User: The target is a bacterial winged helix-turn-helix transcriptional regulator of the Rrf2 family.

Target sequence: MIITRATEYAIRAVLFMATQPRGETVLKKDICREQEITPAFLTKILQPLIKQGIVGSHRGIGGGFYLAKDPADITLLDVIKAEEGPIYLNLCLAEETNCNREPTCPVNRVWREARTQLLAVLDRYSFADLCRMGAEAQNAIICGATEQKDSSSR

Starting binder: GEEELREEVLEYLRSVNELFREEGDISEETIEWMMEELLEDVGGNEELLELVRNFIEENFENEEYRNIALRVLEEHIEEERRKRRRQ

Structure prediction before any mutation:
Amino acid sequence: MIITRATEYAIRAVLFMATQPRGETVLKKDICREQEITPAFLTKILQPLIKQGIVGSHRGIGGGFYLAKDPADITLLDVIKAEEGPIYLNLCLAEETNCNREPTCPVNRVWREARTQLLAVLDRYSFADLCRMGAEAQNAIICGATEQKDSSSR
Amino acid sequence: GEEELREEVLEYLRSVNELFREEGDISEETIEWMMEELLEDVGGNEELLELVRNFIEENFENEEYRNIALRVLEEHIEEERRKRRRQ
Repeated sequence: MIITRATEYAIRAVLFMATQPRGETVLKKDICREQEITPAFLTKILQPLIKQGIVGSHRGIGGGFYLAKDPADITLLDVIKAEEGPIYLNLCLAEETNCNREPTCPVNRVWREARTQLLAVLDRYSFADLCRMGAEAQNAIICGATEQKDSSSR
Repeated sequence: GEEELREEVLEYLRSVNELFREEGDISEETIEWMMEELLEDVGGNEELLELVRNFIEENFENEEYRNIALRVLEEHIEEERRKRRRQ
């Protein structure tokens, strides 16, 4: 599975909105500037999230978007599924199974297990978690440089 | 002012046109959404409505996309006329 460009930018946009005060409308122009994308592209990629109730919008050229749910209630899987639809990992796992070997295929069984684990990982991380992880990573870089000097002076 | 809104409308239309030229599988629902966003700011402004129509007719090369956009525009114009009659 390779996520699309649309999904990549949708994840980034949701993460950016998640860093803002809860429920606050983030202007379209600010998202576009931060992500270096056009307004039409942003509107297109966020439409599936609006349909799923993850993102809300204030219409108009000068309008914007807001998270319709608490970032803690939006998982990475939620956004990926909204953009990509069902996740199969391998074609033999698709709902339209064309593989006559499915009942006895040992490789199919391994693919099902792998997909289960993949989905579990993607569902474990909320956008609140991702924001915290991002902040901790930034602090570790800054604090690591400072503490390295302090540790040396011991 | 009015000149700033006109430029914002044109800039948005250009971004929509760029998307239409770069991507081949844009859904009718997406086109409707983009047009409705634009038309929210345009409202009943006759000069801007004509600007939008001319831009679409002159610039949107994909016939299906152009037809959907024009349909949304006409529906909006009719709704604006209905609002005026209800006053």

All structures and binding changes here come from a model's predictions of each variant's interface, not from measurements.

What does E8Y/E37L/E40M do to the binder?

Expert: The modelled interface deteriorates sharply, and the binder cannot be placed reliably. In the starting design, helix 2 residue E37 makes a salt bridge with target K28 and a hydrogen bond to T43, while E40 rests against target R59 and G60. E8, in helix 1, only grazes target I61. Removing acids near basic residues may be costly, but no change is isolated.

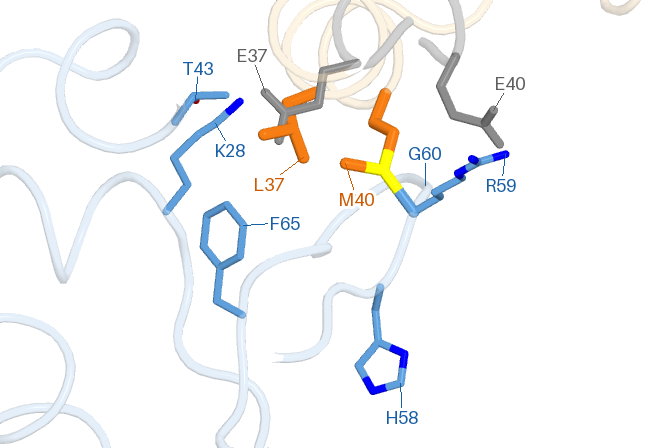
E37L and E40M near target K28, T43, R59 and G60, with old side chains gray, new ones orange and target residues blue. Here and below, any dashes link polar atoms that lie close in one sampled model; some don't hold up in repeat predictions, and the text doesn't count them.

User: And V9E/L19G?

Expert: This mutant is predicted to impair binding severely, leaving no dependable pose. Both positions provide nonpolar packing from helix 1: V9 against target I61, and L19 against target A40, F41 and K44. Glutamate brings charge to one contact, while glycine removes the other and tends to destabilize helices. Either could be responsible.

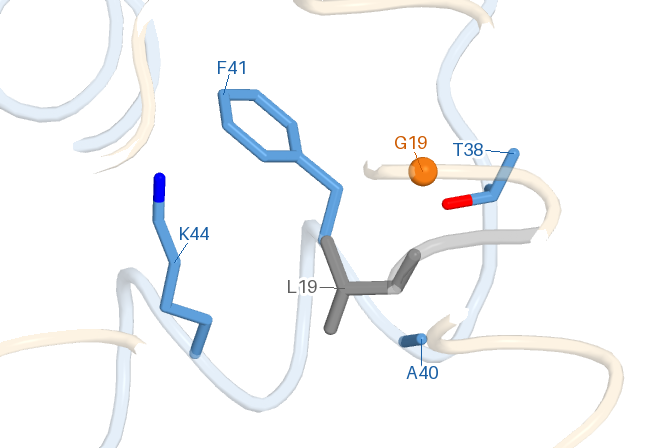
L19G beside target A40, F41 and K44.

User: How does E8R/Y12A/T30V fare?

Expert: It is predicted to be very damaging, with no convincing complex. Alanine removes the Y12 ring that lies on target P39 and I61. In helix 2, valine keeps the shape of T30 but cannot reproduce its hydrogen bond to target Q47. Their effects cannot be separated from that of E8R.

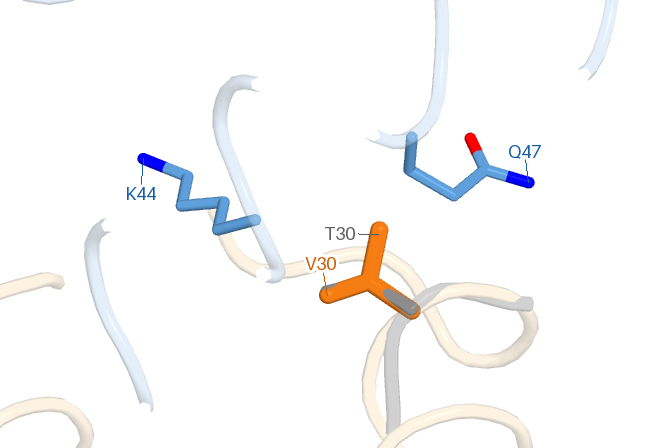
T30V near target K44 and Q47.

User: What about E36D/D41K?

Expert: Predicted binding falls steeply, and the binder's placement becomes uncertain. In helix 2, E36 pairs with target R59, and D41 lies against target G60 and I61, hydrogen bonding to the I61 backbone. Aspartate shortens the first side chain and lysine reverses the charge of the second, plausibly a poor match for this basic surface.

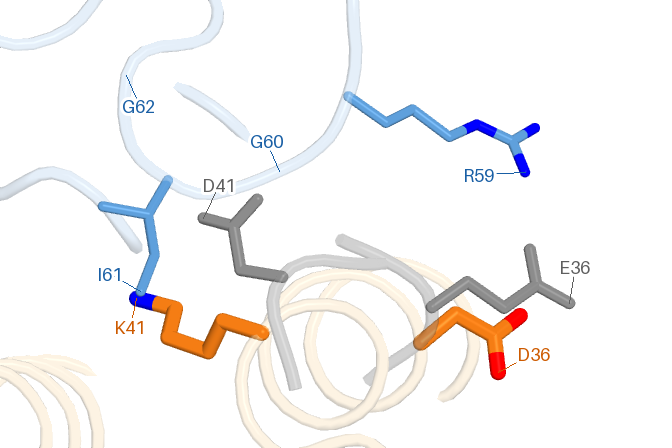
E36D and D41K near target R59, G60 and I61.

User: What happens with E29Y/E37Q/E40V?

Expert: The modelled interface becomes far worse, with no trustworthy arrangement. All these changes remove negative charge from helix 2, so the salt bridges from E29 to target K51 and from E37 to target K28 are no longer possible. Lost charge pairing is a reasonable suspect.

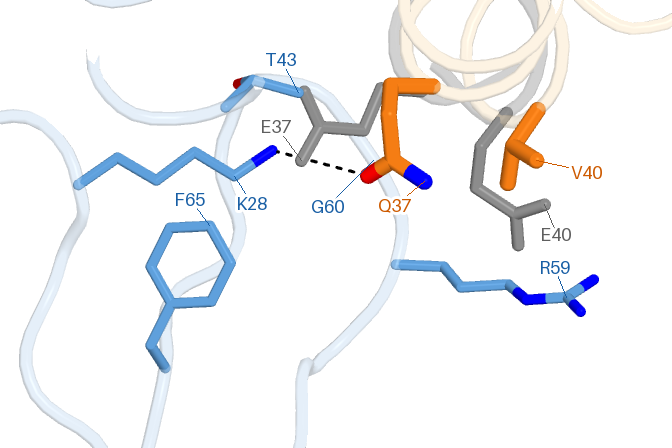
E37Q and E40V near target K28, T43 and R59.

User: And E37I alone?

Expert: It is predicted to be highly damaging, and again no reliable pose emerges. Isoleucine can neither pair with target K28 nor hydrogen bond to T43. This single change suggests that the polar chemistry of E37 matters. The starting design remains the current lead.

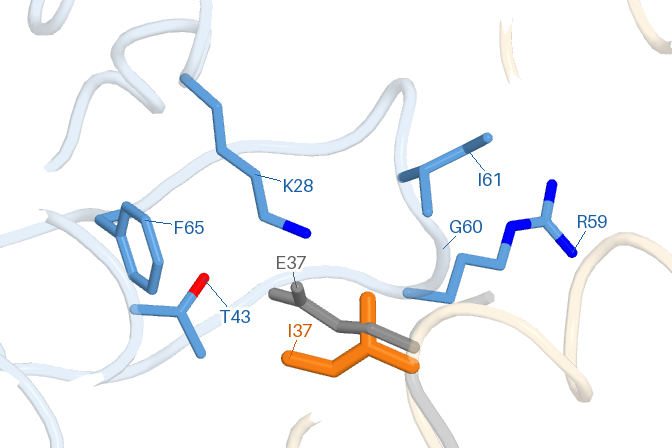
E37I near target K28 and T43.

User: What does E11Y do?

Expert: The modelled interface improves. E11, in helix 1, has no lasting contact with the target, whereas tyrosine packs on target P39. Aromatic rings sit well against proline, which probably explains the gain. This mutant becomes the current lead.

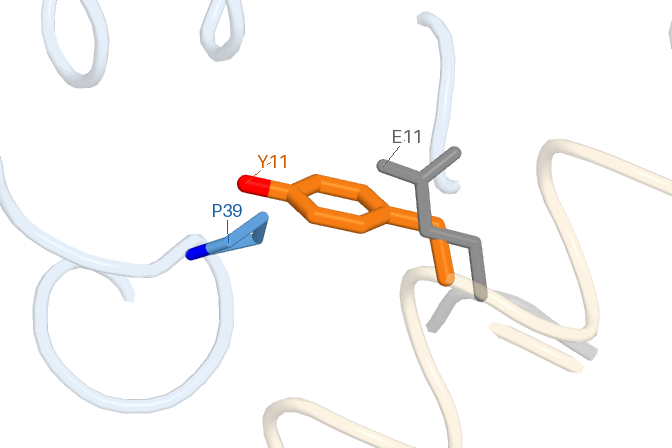
E11Y beside target P39.

User: What about E37I with Y11 in place?

Expert: It is predicted to impair binding. Isoleucine packs against target T43 and G60, but the salt bridge to K28 and hydrogen bond to T43 disappear, and binder E40 loses contact with target G60. Nonpolar packing apparently cannot replace those polar interactions, so E37 stays.

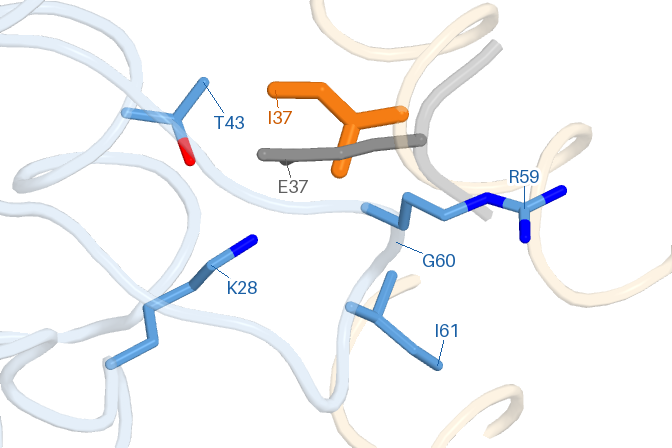
E37I among target K28, T43 and G60.

User: How about E8K/V9N?

Expert: The modelled interface deteriorates. K8 lies more fully against target I61 than E8 does, while N9, like V9 in the current lead, only brushes it. Elsewhere, binder E23 loses its salt bridge with target K44, and binder D41 its hydrogen bond to the target G62 backbone. These indirect losses may outweigh the extra packing.

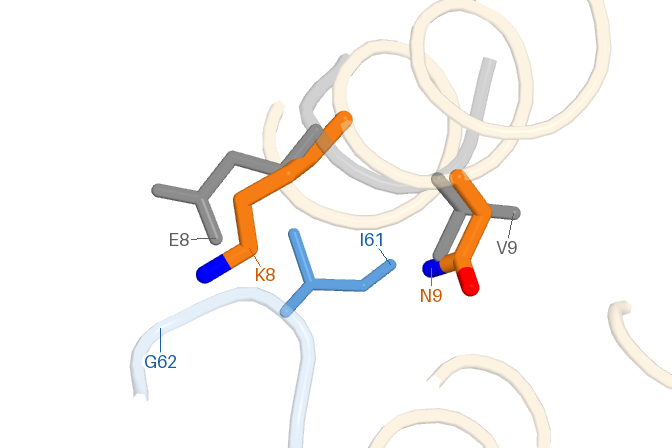
E8K and V9N near target I61 and G62.

User: And E8W/Y12E/W33F?

Expert: This combination is predicted to be advantageous and becomes the current lead. Where E8 only skims target I61, W8 packs on target K29 and P39. E12 gives up the tyrosine's contact with target I61, stays against P39 and adds a salt bridge to K28. In helix 2, F33 keeps the packing on target T43, Q47 and I50 but not R59.

Binder E37 also rearranges, trading its salt bridge with target K28 for a backbone hydrogen bond to that residue and a hydrogen bond to S57. The gain belongs to the changes as a set.

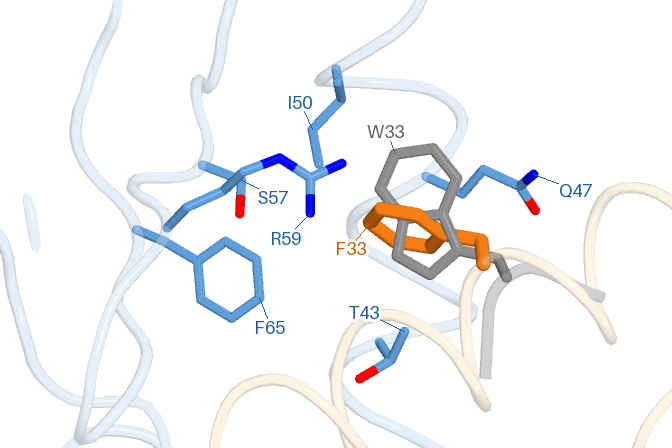
W33F among target T43, Q47, I50 and R59.

User: What comes of W8F/E29D/D41Y?

Expert: It is predicted to impair binding greatly. The smaller F8 fails to maintain the packing on target K29 and P39. Y41 gives up the salt bridge that D41 now makes with target K28, and only grazes G60, I61 and G63. D29 still pairs with target K51, which makes the other changes likelier culprits, although binder T30 also loses its hydrogen bond to target Q47.

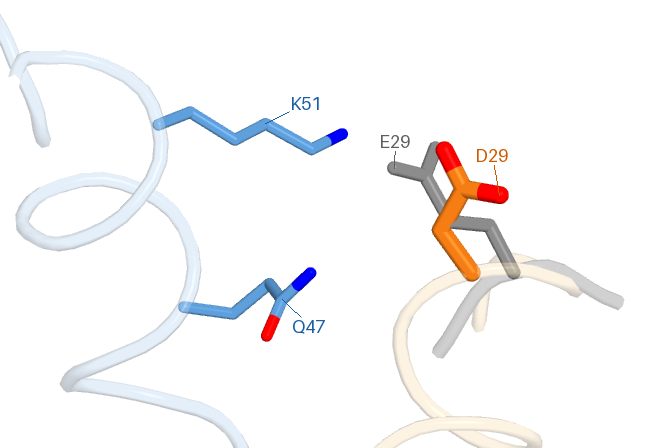
E29D near target Q47 and K51.

User: What about M34I/E40D?

Expert: Predicted binding improves, making this the current lead. I34, in helix 2, keeps the methionine's packing on target T43 but not A40. D40 still rests on target R59 and hydrogen bonds to the G60 backbone, while the salt bridge with R59 passes from position 40 to binder E37. That rearrangement may help, but the contacts do not clearly explain the gain.

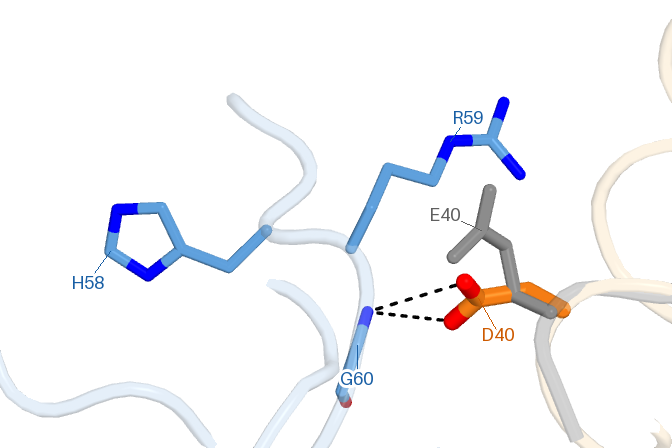
E40D beside target H58, R59 and G60.

User: And V16A?

Expert: It is predicted to be tolerated, with essentially no change. Alanine in this helix 1 position hardly reaches target A40, on which valine packs. Neighbouring S15 picks up packing on target P39 and A40, and swaps packing on T38 for a hydrogen bond, perhaps compensating. The current lead keeps V16.

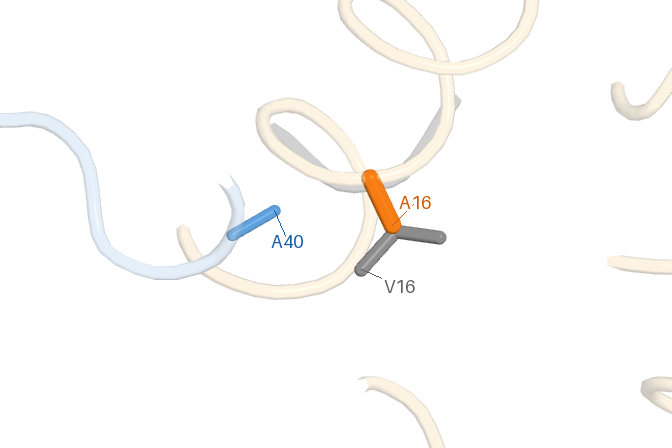
V16A beside target A40.

User: How does E36R fare?

Expert: The modelled interface holds about level. E36 now hydrogen bonds to target R59 through its own backbone, which may be why its charge is dispensable. R36 makes only glancing contact, and binder D40 takes over from E37 in pairing with target R59. The change is not carried forward.

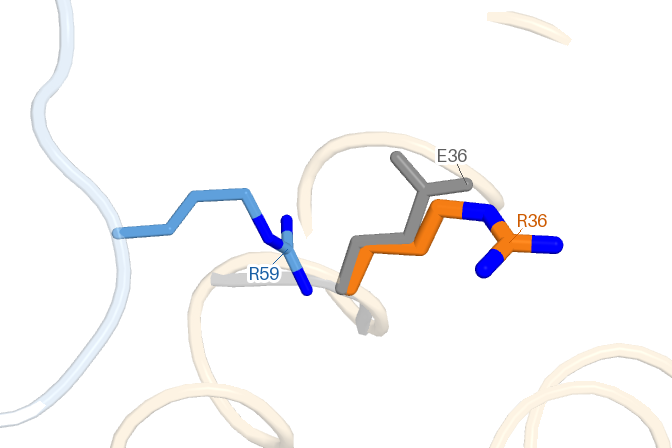
E36R beside target R59.

User: What does W8Q do?

Expert: It is predicted to be severely damaging. Glutamine makes no stable target contact, so the packing on target K29 and P39 vanishes. This isolates the value of W8 in the current lead. Since F8 also loses those contacts, the broad tryptophan ring is probably what lets this position span both residues.

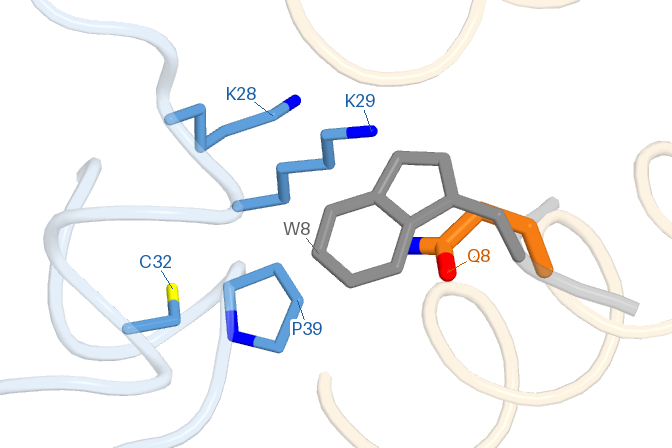
W8Q near target K28, K29, C32 and P39.

User: And E29T/I34H/E36M?

Expert: The modelled interface deteriorates drastically. T29 loses the salt bridge to target K51, and M36 the backbone hydrogen bond to target R59. H34 packs on target A40 and K44 as well as T43, but binder V16, T30 and E37 lose contacts with target A40, Q47 and S57, respectively. The histidine may crowd the interface, though the lost charge pair could matter as much.

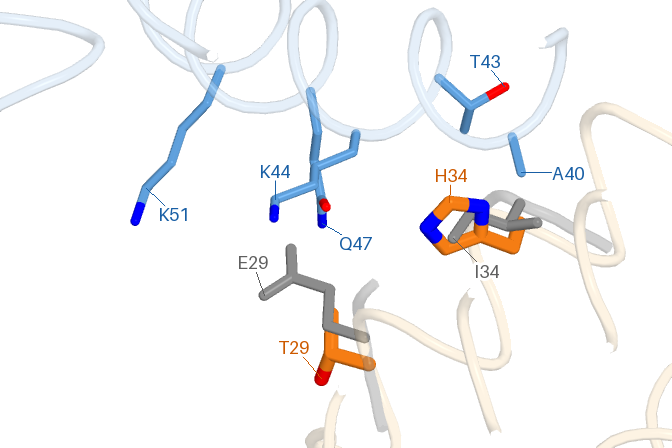
E29T and I34H near target A40, T43, K44, Q47 and K51.

User: Which design is best overall?

Expert: The mutant carrying E8W/E11Y/Y12E/W33F/M34I/E40D. Its interface is confidently modelled, and it is predicted to bind far better than the starting design.

Final binder: GEEELREWVLYELRSVNELFREEGDISEETIEFIMEELLDDVGGNEELLELVRNFIEENFENEEYRNIALRVLEEHIEEERRKRRRQ

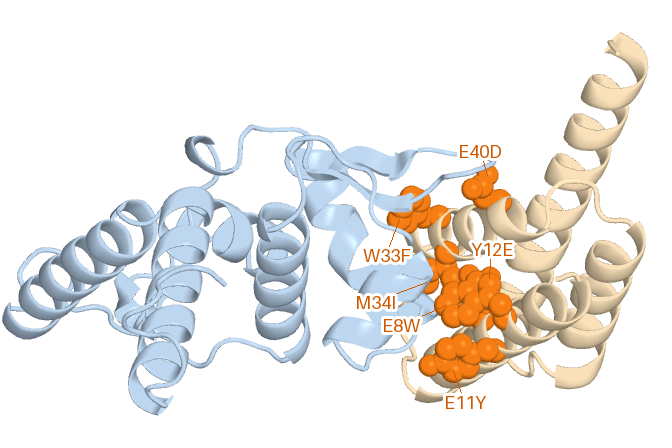
The final complex, with the target pale blue, the binder pale orange and side chains that differ from the start as orange spheres.

User: What does this target want from a binder?

Expert: The predictions favor nonpolar packing on the target's helical surface, with acids facing the surrounding basic residues. In binder helix 1, they favor aromatic rings at target P39: Y11, and W8, which also reaches K29. Binder L19 covers target A40 and K44. In helix 2, F33 and I34 pack around target T43, while T30 hydrogen bonds to target Q47.

Binder E37 is the best-supported polar position, hydrogen bonding to target S57 and pairing with R59 in the final model. Binder E12 and D41 pair with target K28, E23 with target K44, and E29 with target K51, while D40 hydrogen bonds to the target G60 backbone. These roles rest on modelled contacts rather than isolated changes.

Positions 16 and 36 are predicted to allow some freedom, accepting alanine and arginine, respectively. The predictions argue against shrinking W8 or making position 37 nonpolar and, less directly, against stripping away L19 or the acids at 29 and 41.